# Side-chain changes in a minibinder against a DUF1541 domain-containing protein

## The starting design

The starting design is a helical minibinder of 90 residues, modelled against strands and loops of a DUF1541 domain-containing protein from Melissococcus plutonius. The target sequence may represent a single domain of that protein.

Target sequence: MGKLKVGDQVILKADHMPGMKGAKASIIAAKLSNVYQITYTPTNGDSQVTHHKWIIQEEIRKAPKENYLLPSGYEFTCLATHMPHMYLSKAIIENGRFDIAYQVVYEPVNGGGKLMQHKWFIDEEFDMPK

Starting binder sequence: MSGEEIYEEMRKEVKSFYDLLSKLGLASKQTEEQLIELNAQELVNQFGAEYVRKVFKEVFGIDVKEEDEEKFMEVLEKMVGEIYVELIKN

Folding the sequences together gives this model.
Amino acid sequence: MGKLKVGDQVILKADHMPGMKGAKASIIAAKLSNVYQITYTPTNGDSQVTHHKWIIQEEIRKAPKENYLLPSGYEFTCLATHMPHMYLSKAIIENGRFDIAYQVVYEPVNGGGKLMQHKWFIDEEFDMPK
Amino acid sequence: MSGEEIYEEMRKEVKSFYDLLSKLGLASKQTEEQLIELNAQELVNQFGAEYVRKVFKEVFGIDVKEEDEEKFMEVLEKMVGEIYVELIKN
């Protein structure tokens, strides 16, 4: 399952958002990068969010441009816009690895046919359609 | 690259991304607003927020503060919508 490309169709195993698990999805972007699970403090004062999967190296302000893997505990300003109030939040690396990060468009299970997008996934979060 | 040059590349990317979504069976009148949203997000993926803000300033004369994510996406979606009218719906 490791080499998916834009246009491929998958089933989402991940449960990051309502209706995501089991949803049909199409790959619309793939980026080779370091992917990180993080803790961040939403900019609106909401409670800290832990175990957020996944952000990529390019979404970490002032990160080294090389493929240098940032260590657990590294504090940074998050440039990701995946969730409300995430952009410019203060964040901390929990863990990371070099991998391909995917963005998808999907129809949430029982979502009335609305299209949603989400980034970033790794291929372990996908099943192949039957 | 100047804002104008970036903007021309963005127009090409908007068209290319729309064609992908159309090929995937995702393009219709019912999905158009969602497609504009997705295309706007894809532009940030491809160009980065700094280049997008450069286009806003240099091509459209609009300053968007780095911290104002809502305004950033509002302006970007409007820009993509205008590109849709110009390149896709005509």

Every structure and binding outcome here comes from computation, and none from experiment.

The binder's first helix lays F17, L20 and L24 against target I28, V6 and G7, respectively. In the following loop, L26 rests on target V105 and L115, and T31 also meets L115. Along the second helix, L38 lies against target V105 and Q117, while Q34, Q41 and N45 form hydrogen bonds with the target's L115 backbone, Q117 and K119, respectively. Further on, binder E66 makes a salt bridge with target R61 and touches target L88, and binder E69 sits against target Y87.

Each trial alters the incumbent, the best design so far, and is compared with it. Changes are carried forward only when they produce a new incumbent.

## Trial 1: L20I and L38A

Together, L20I and L38A are predicted to diminish binding. The original leucines cover target V6, V105 and Q117, and the variant has no reliable placement. Alanine removes nonpolar surface and isoleucine moves a branch toward the backbone, so either could be responsible.

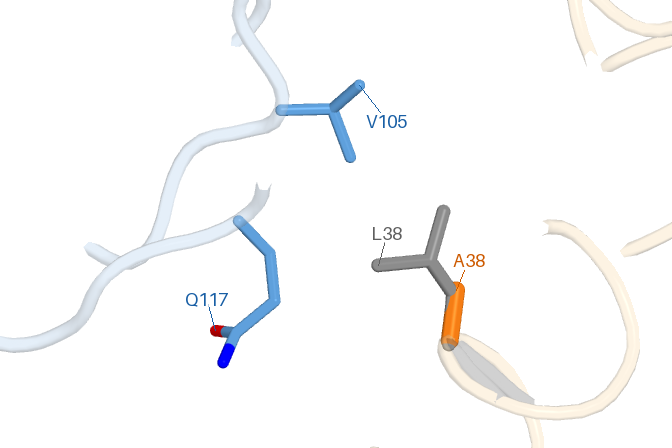
L38A near target V105 and Q117, overlaid on the earlier pose, with the old side chain gray, the new one orange and target residues blue. Each close-up shows one of several predicted models, with close polar atoms joined by dashes; the discussion ignores those that don't recur across predictions.

## Trial 2: Q34T

Q34T leaves predicted binding about the same and is not kept. Glutamine's hydrogen bond to the backbone of target L115 gives way to threonine packing against that residue, and the new contact may offset the lost one.

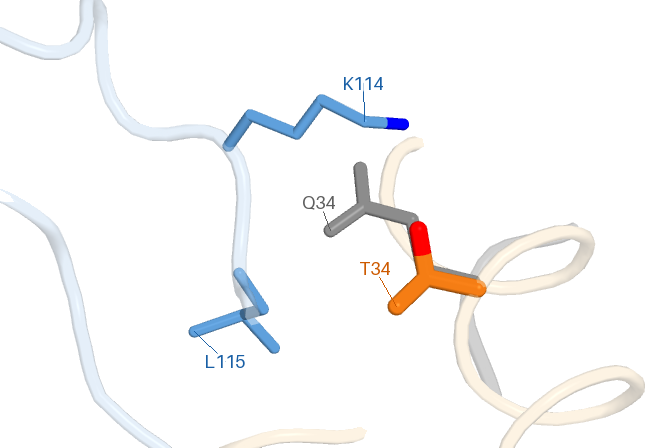
Q34T beside target K114 and L115.

## Trial 3: F17M

With F17M, the modelled interaction gets weaker. Phenylalanine in the first helix rests on target I28, whereas the methionine variant cannot be placed with confidence. Both are nonpolar, which suggests that the ring's breadth and rigidity matter here.

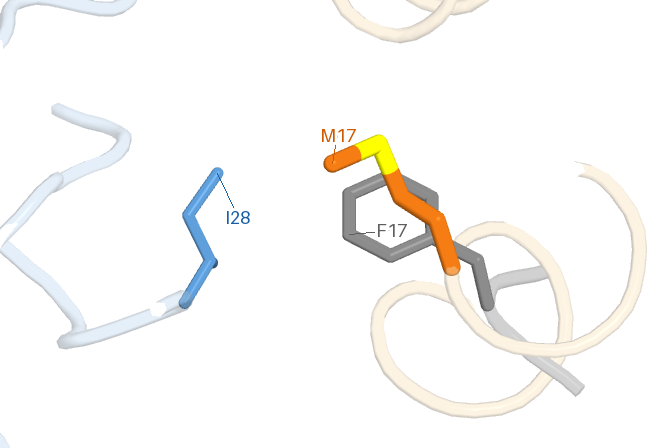
F17M next to target I28.

## Trial 4: L24F

The L24F variant is predicted to bind worse. Leucine lies over target G7, where the absence of a side chain allows a close approach to the backbone. With phenylalanine the pose becomes uncertain, perhaps because the larger ring fits this spot poorly.

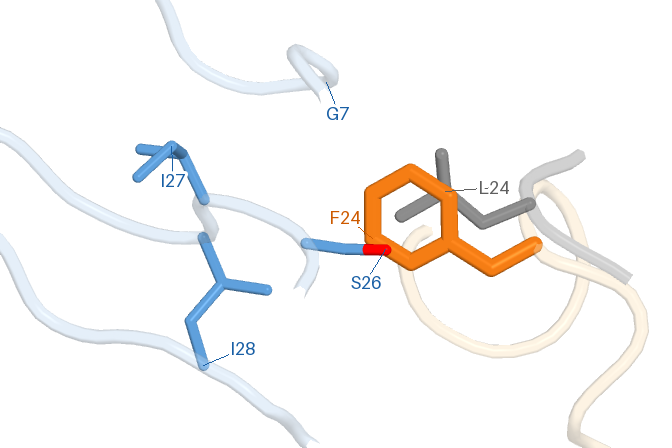
L24F with target G7, S26, I27 and I28.

## Trial 5: L38N and E42V

Combining L38N with E42V weakens the modelled interaction. In the incumbent, L38 contacts target V105 and Q117, while E42 only grazes target Q103. The variant finds no dependable pose. A polar amide may be a poor partner for the target valine, although its effect cannot be separated from that of E42V.

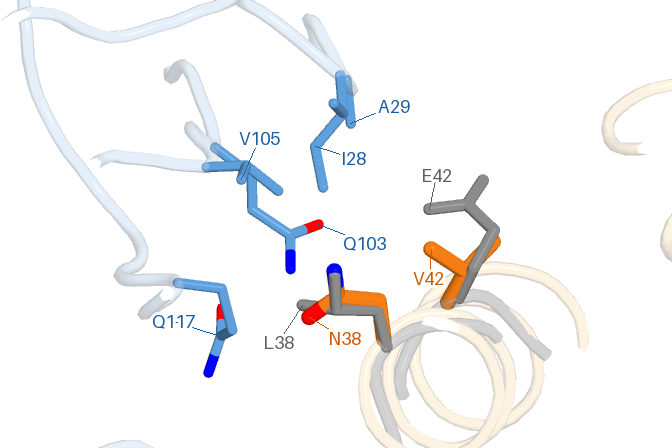
L38N and E42V overlaid on the earlier pose, with target I28, A29, Q103, V105 and Q117.

## Trial 6: L21A

L21A is predicted to diminish binding. This first-helix leucine makes only marginal contact with target I28, yet shortening it leaves the binder's position unresolved. That contact hardly explains the loss; the leucine may also support neighbouring binder side chains.

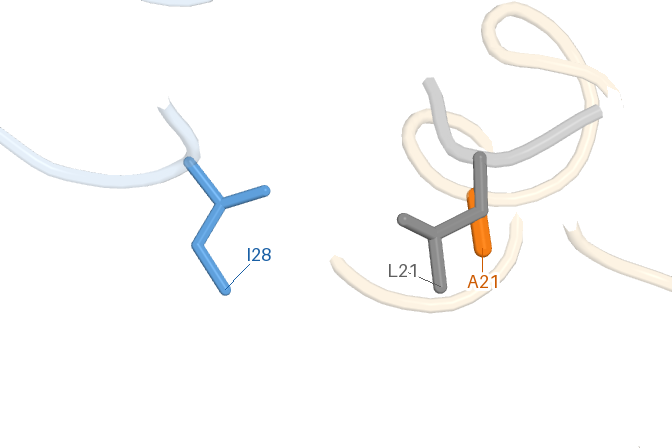
L21A near target I28.

## Trial 7: E69N

Predicted binding is essentially unchanged by E69N. Asparagine lies against target Y87 as glutamate does, so the charge appears dispensable. Backbone hydrogen bonds appear between binder N45 and target K31 and between binder E66 and target Y87, but they bring no net gain, and the change is dropped.

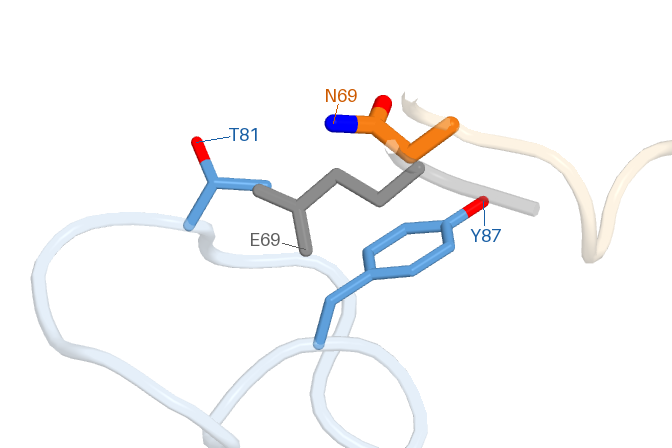
E69N with target T81 and Y87.

## Trial 8: L24S

The modelled interaction gets weaker with L24S. Where leucine covers target G7, serine offers a short, polar side chain, and no convincing pose emerges. Alongside L24F, this suggests a preference for an aliphatic group of intermediate size.

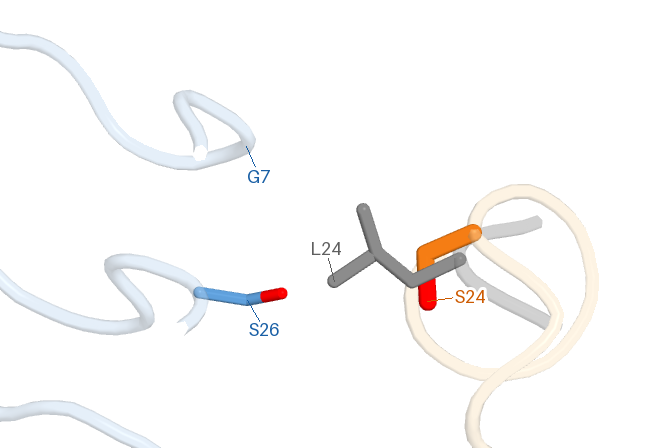
L24S overlaid on the earlier pose, beside target G7 and S26.

## Trial 9: L21E

With L21E, the design is predicted to bind worse. Leucine just brushes target I28, and the variant is too uncertainly placed to assign contacts. Since alanine also fares poorly, lost nonpolar bulk is a plausible common cause, to which glutamate may add the cost of burying a charge.

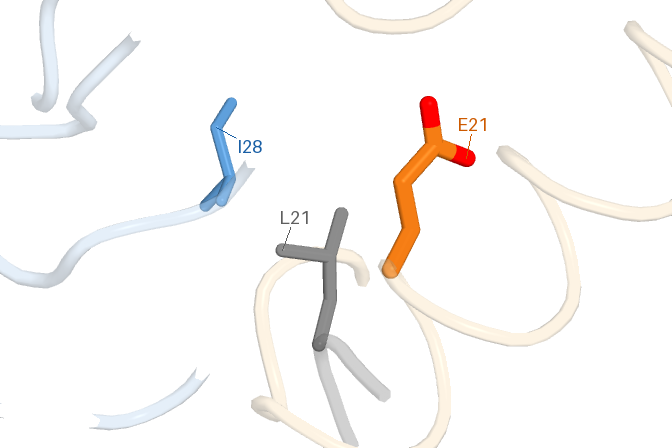
L21E near target I28.

## Trial 10: L38I and E69F

L38I and E69F together are predicted to diminish binding. Binder L38 originally meets target V105 and Q117, and binder E69 meets target Y87; the variant has no trustworthy pose. Isoleucine's branching suits helices less well than leucine's, but the new phenylalanine could equally be at fault.

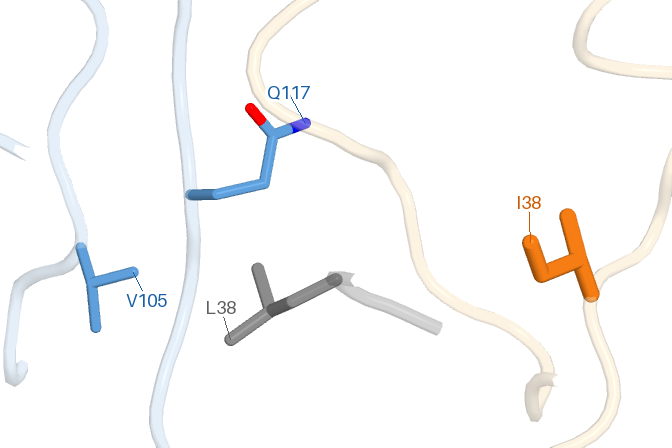
L38I overlaid on the earlier pose, with target V105 and Q117.

## Trial 11: Q34N and E42Q

Q34N and E42Q together are predicted to boost binding greatly. The shorter N34 gives up the hydrogen bond to the target L115 backbone and lies against target K114. Q42 forms a hydrogen bond with target Q103, which glutamate scarcely reaches. Unlike a carboxylate, its neutral amide can donate as well as accept, which may suit this partner.

The binder's loop contacts also rearrange. Q30 now bonds to the backbone of target G113 and L115 and rests against the latter, while binder L26 leaves target V105 and binder T31 leaves target L115. Neither change can be credited alone, and both pass into the new incumbent.

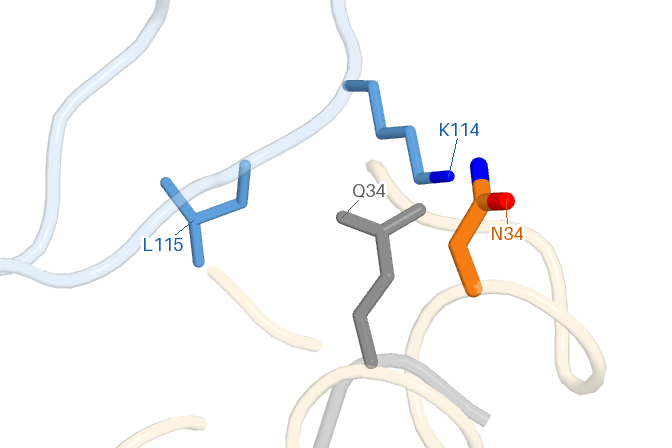
Q34N beside target K114 and L115.

## Trial 12: L21F and L38F

The modelled interaction gets much weaker with L21F and L38F. In the new incumbent, L21 contacts target V105, and L38 nestles against target L115, M116 and Q117. With the rings in place, no pose is well supported. Crowding is a reasonable inference, though it could arise at either position.

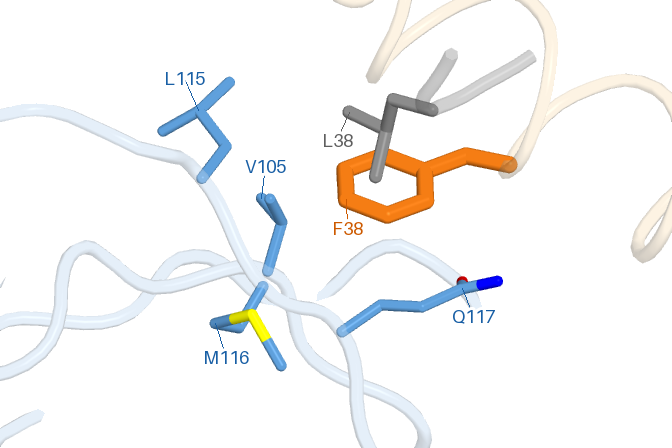
L38F with target V105, L115, M116 and Q117.

## Trial 13: Q30H

The Q30H variant is predicted to bind better. In the binder's loop, histidine keeps glutamine's hydrogen bond to the target G113 backbone and its packing against target L115. It gives up the bond to the L115 backbone and the contact with target K114, but now touches and hydrogen-bonds to target E107. Binder N34 also gains contact with target L115. The flat, polar ring seems suited to a site that combines an acid with a leucine, and the variant becomes the incumbent.

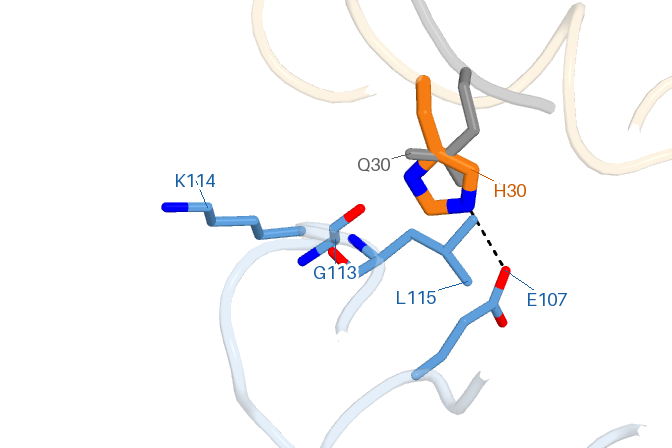
Q30H among target E107, G113, K114 and L115.

## Trial 14: H30Q and N45D

Pairing the reversal H30Q with N45D is predicted to diminish binding. Q30 recovers its former contacts and loses target E107. D45 replaces asparagine's hydrogen bond to target K119 with a salt bridge and also bonds to target Q103. Elsewhere, binder E66 gains a salt bridge with target R61, binder N34 loses contact with target L115, and binder E69 trades a hydrogen bond to the target H85 backbone for contact with target Y87.

Given the previous trial, removing histidine could account for the decline. The new salt bridges do not compensate, and the effect of N45D alone remains unknown.

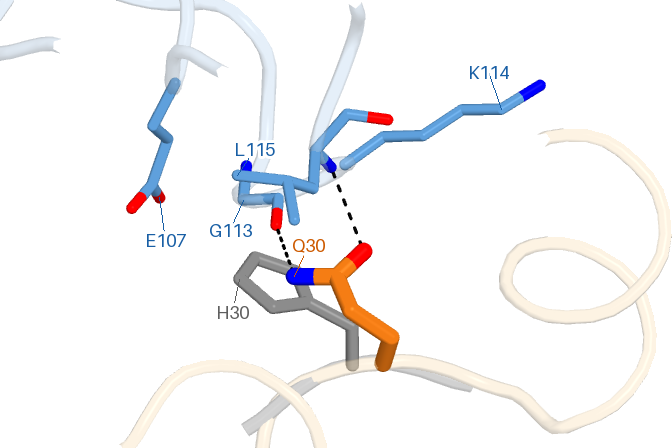
H30Q among target E107, G113, K114 and L115.

## Trial 15: E77R

E77R makes no appreciable difference to predicted binding and is not retained. Neither side chain at this fourth-helix position engages the target consistently, which may be why the charge reversal is tolerated. Binder E37 loses a salt bridge with target K114, and binder E69 its bond to the target H85 backbone, at no evident cost.

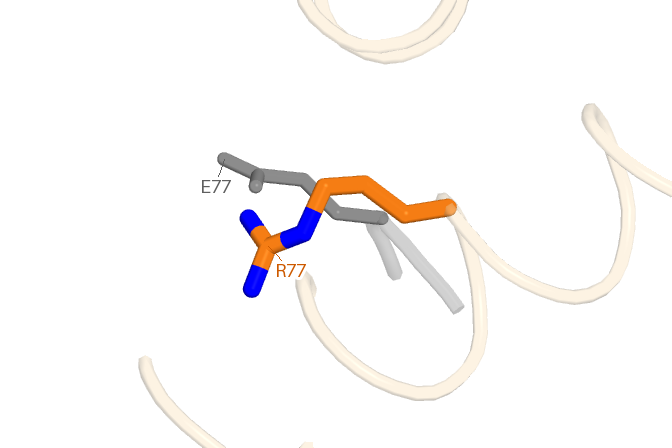
E77R, with no target residue close enough to be drawn.

## Trial 16: Q41E

With Q41E, the design is predicted to bind far worse. Glutamine lies against target Q117 and hydrogen-bonds to it, whereas glutamate holds no lasting contact. The pose shifts, and binder E69 loses its bond to the target H85 backbone. As the side chains are nearly the same size, the likely cause is the missing amide donor or the added charge.

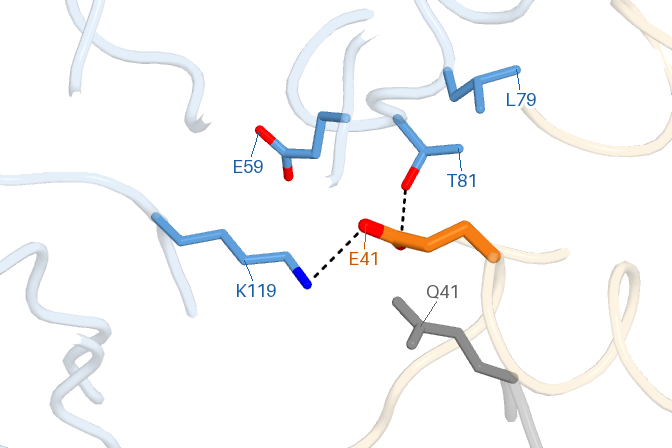
Q41E with target E59, L79, T81 and K119, the old binder overlaid on the new pose.

## Trial 17: A49L

The modelled interaction gets much stronger with A49L. Alanine in the third helix touches target Y87; leucine keeps that contact and extends to target T81, probably filling space between the tyrosine ring and the threonine. Binder N45 gains a hydrogen bond to target Q117, while binder E66 loses contact with target L88. The change joins the incumbent.

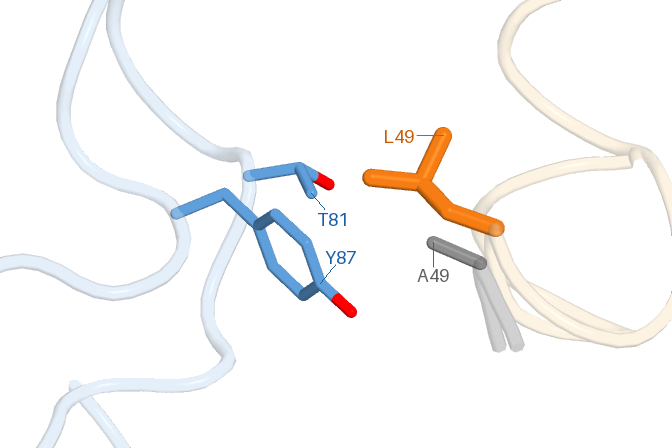
A49L beside target T81 and Y87.

## Trial 18: L24Y and E66K

L24Y with E66K is predicted to diminish binding sharply. The incumbent places L24 on target G7 and E66 on target Y87, but the variant cannot be positioned reliably. The earlier phenylalanine result makes tyrosine's bulk a suspect, although the charge reversal may contribute.

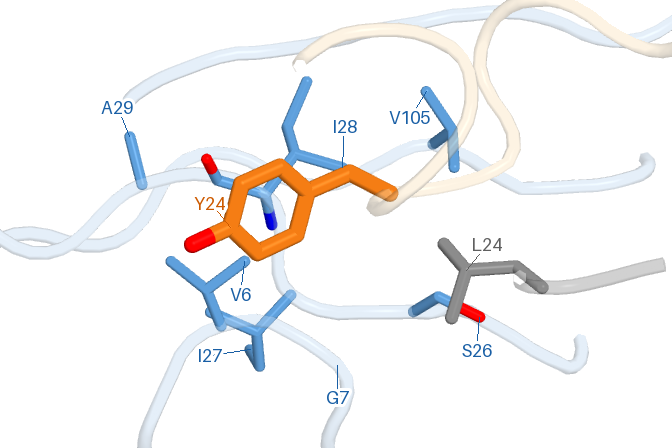
L24Y overlaid on the earlier pose, with target V6, G7, S26, I27, I28, A29 and V105.

## Trial 19: L24G

The L24G variant is predicted to bind much worse. Leucine's contact with target G7 disappears, glycine makes no stable replacement, and binder H30 loses its hydrogen bond to target E107. Beyond removing a well-fitting side chain, glycine may loosen the first helix and the loop that follows it.

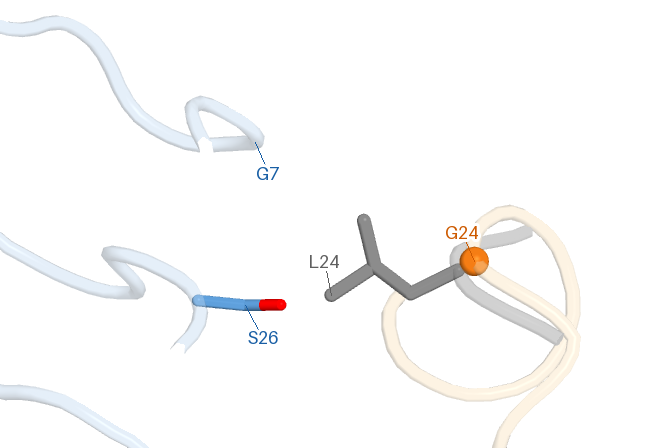
L24G near target G7 and S26.

## The final design and what the target wants

The best design overall is the incumbent from trial 17. It carries Q30H, Q34N, E42Q and A49L, has a confidently modelled interface, and is predicted to bind far better than the starting design.

Final binder sequence: MSGEEIYEEMRKEVKSFYDLLSKLGLASKHTEENLIELNAQQLVNQFGLEYVRKVFKEVFGIDVKEEDEEKFMEVLEKMVGEIYVELIKN

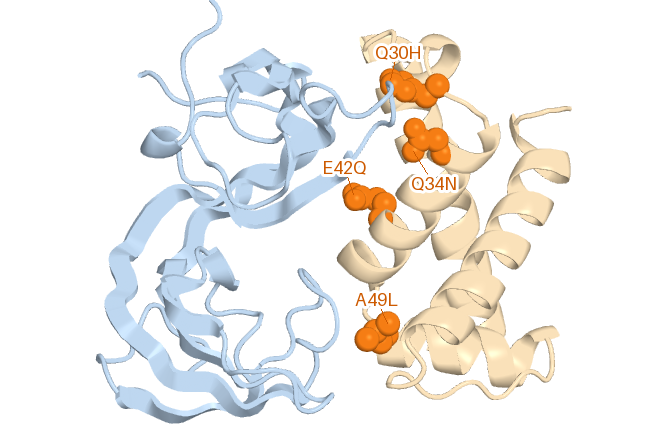
The whole final complex, with the target pale blue, the binder pale orange and the side chains that differ from the start as orange spheres.

The predictions favor a closely fitted nonpolar face on the binder: an aromatic F17 against target I28, with leucines at positions 20, 21 and 24 covering target V6, I28, V105 and G7. Single changes support keeping F17, L21 and L24, and position 24 fares worse with both smaller and larger residues. Leucine also appears suitable at binder position 38, against target L115, M116 and Q117, although the evidence there and at position 20 comes only from paired changes. At binder position 49, leucine is strongly favored over alanine, reaching both target T81 and Y87.

For the polar contacts, the predictions favor histidine and neutral amides. Binder H30 links target E107 with the target G113 backbone. Along the second helix of the final model, N34 bonds to the target L115 backbone, Q41 to target Q117, Q42 to target Q103, and N45 to target Q117 and K119, with the predicted benefit of N34 and Q42 shown only as a pair. Salt bridges from binder K29 to target E107 and from binder E37 to target K114 accompany this network, though neither binder residue is tested directly.

The changes to avoid, on these predictions, are shrinking the first helix's nonpolar contact residues or making them polar, exchanging interface leucines for aromatic rings, and placing an acid at binder position 41. Charge seems to matter little at binder positions 69 and 77, and additional salt bridges do not by themselves ensure stronger predicted binding.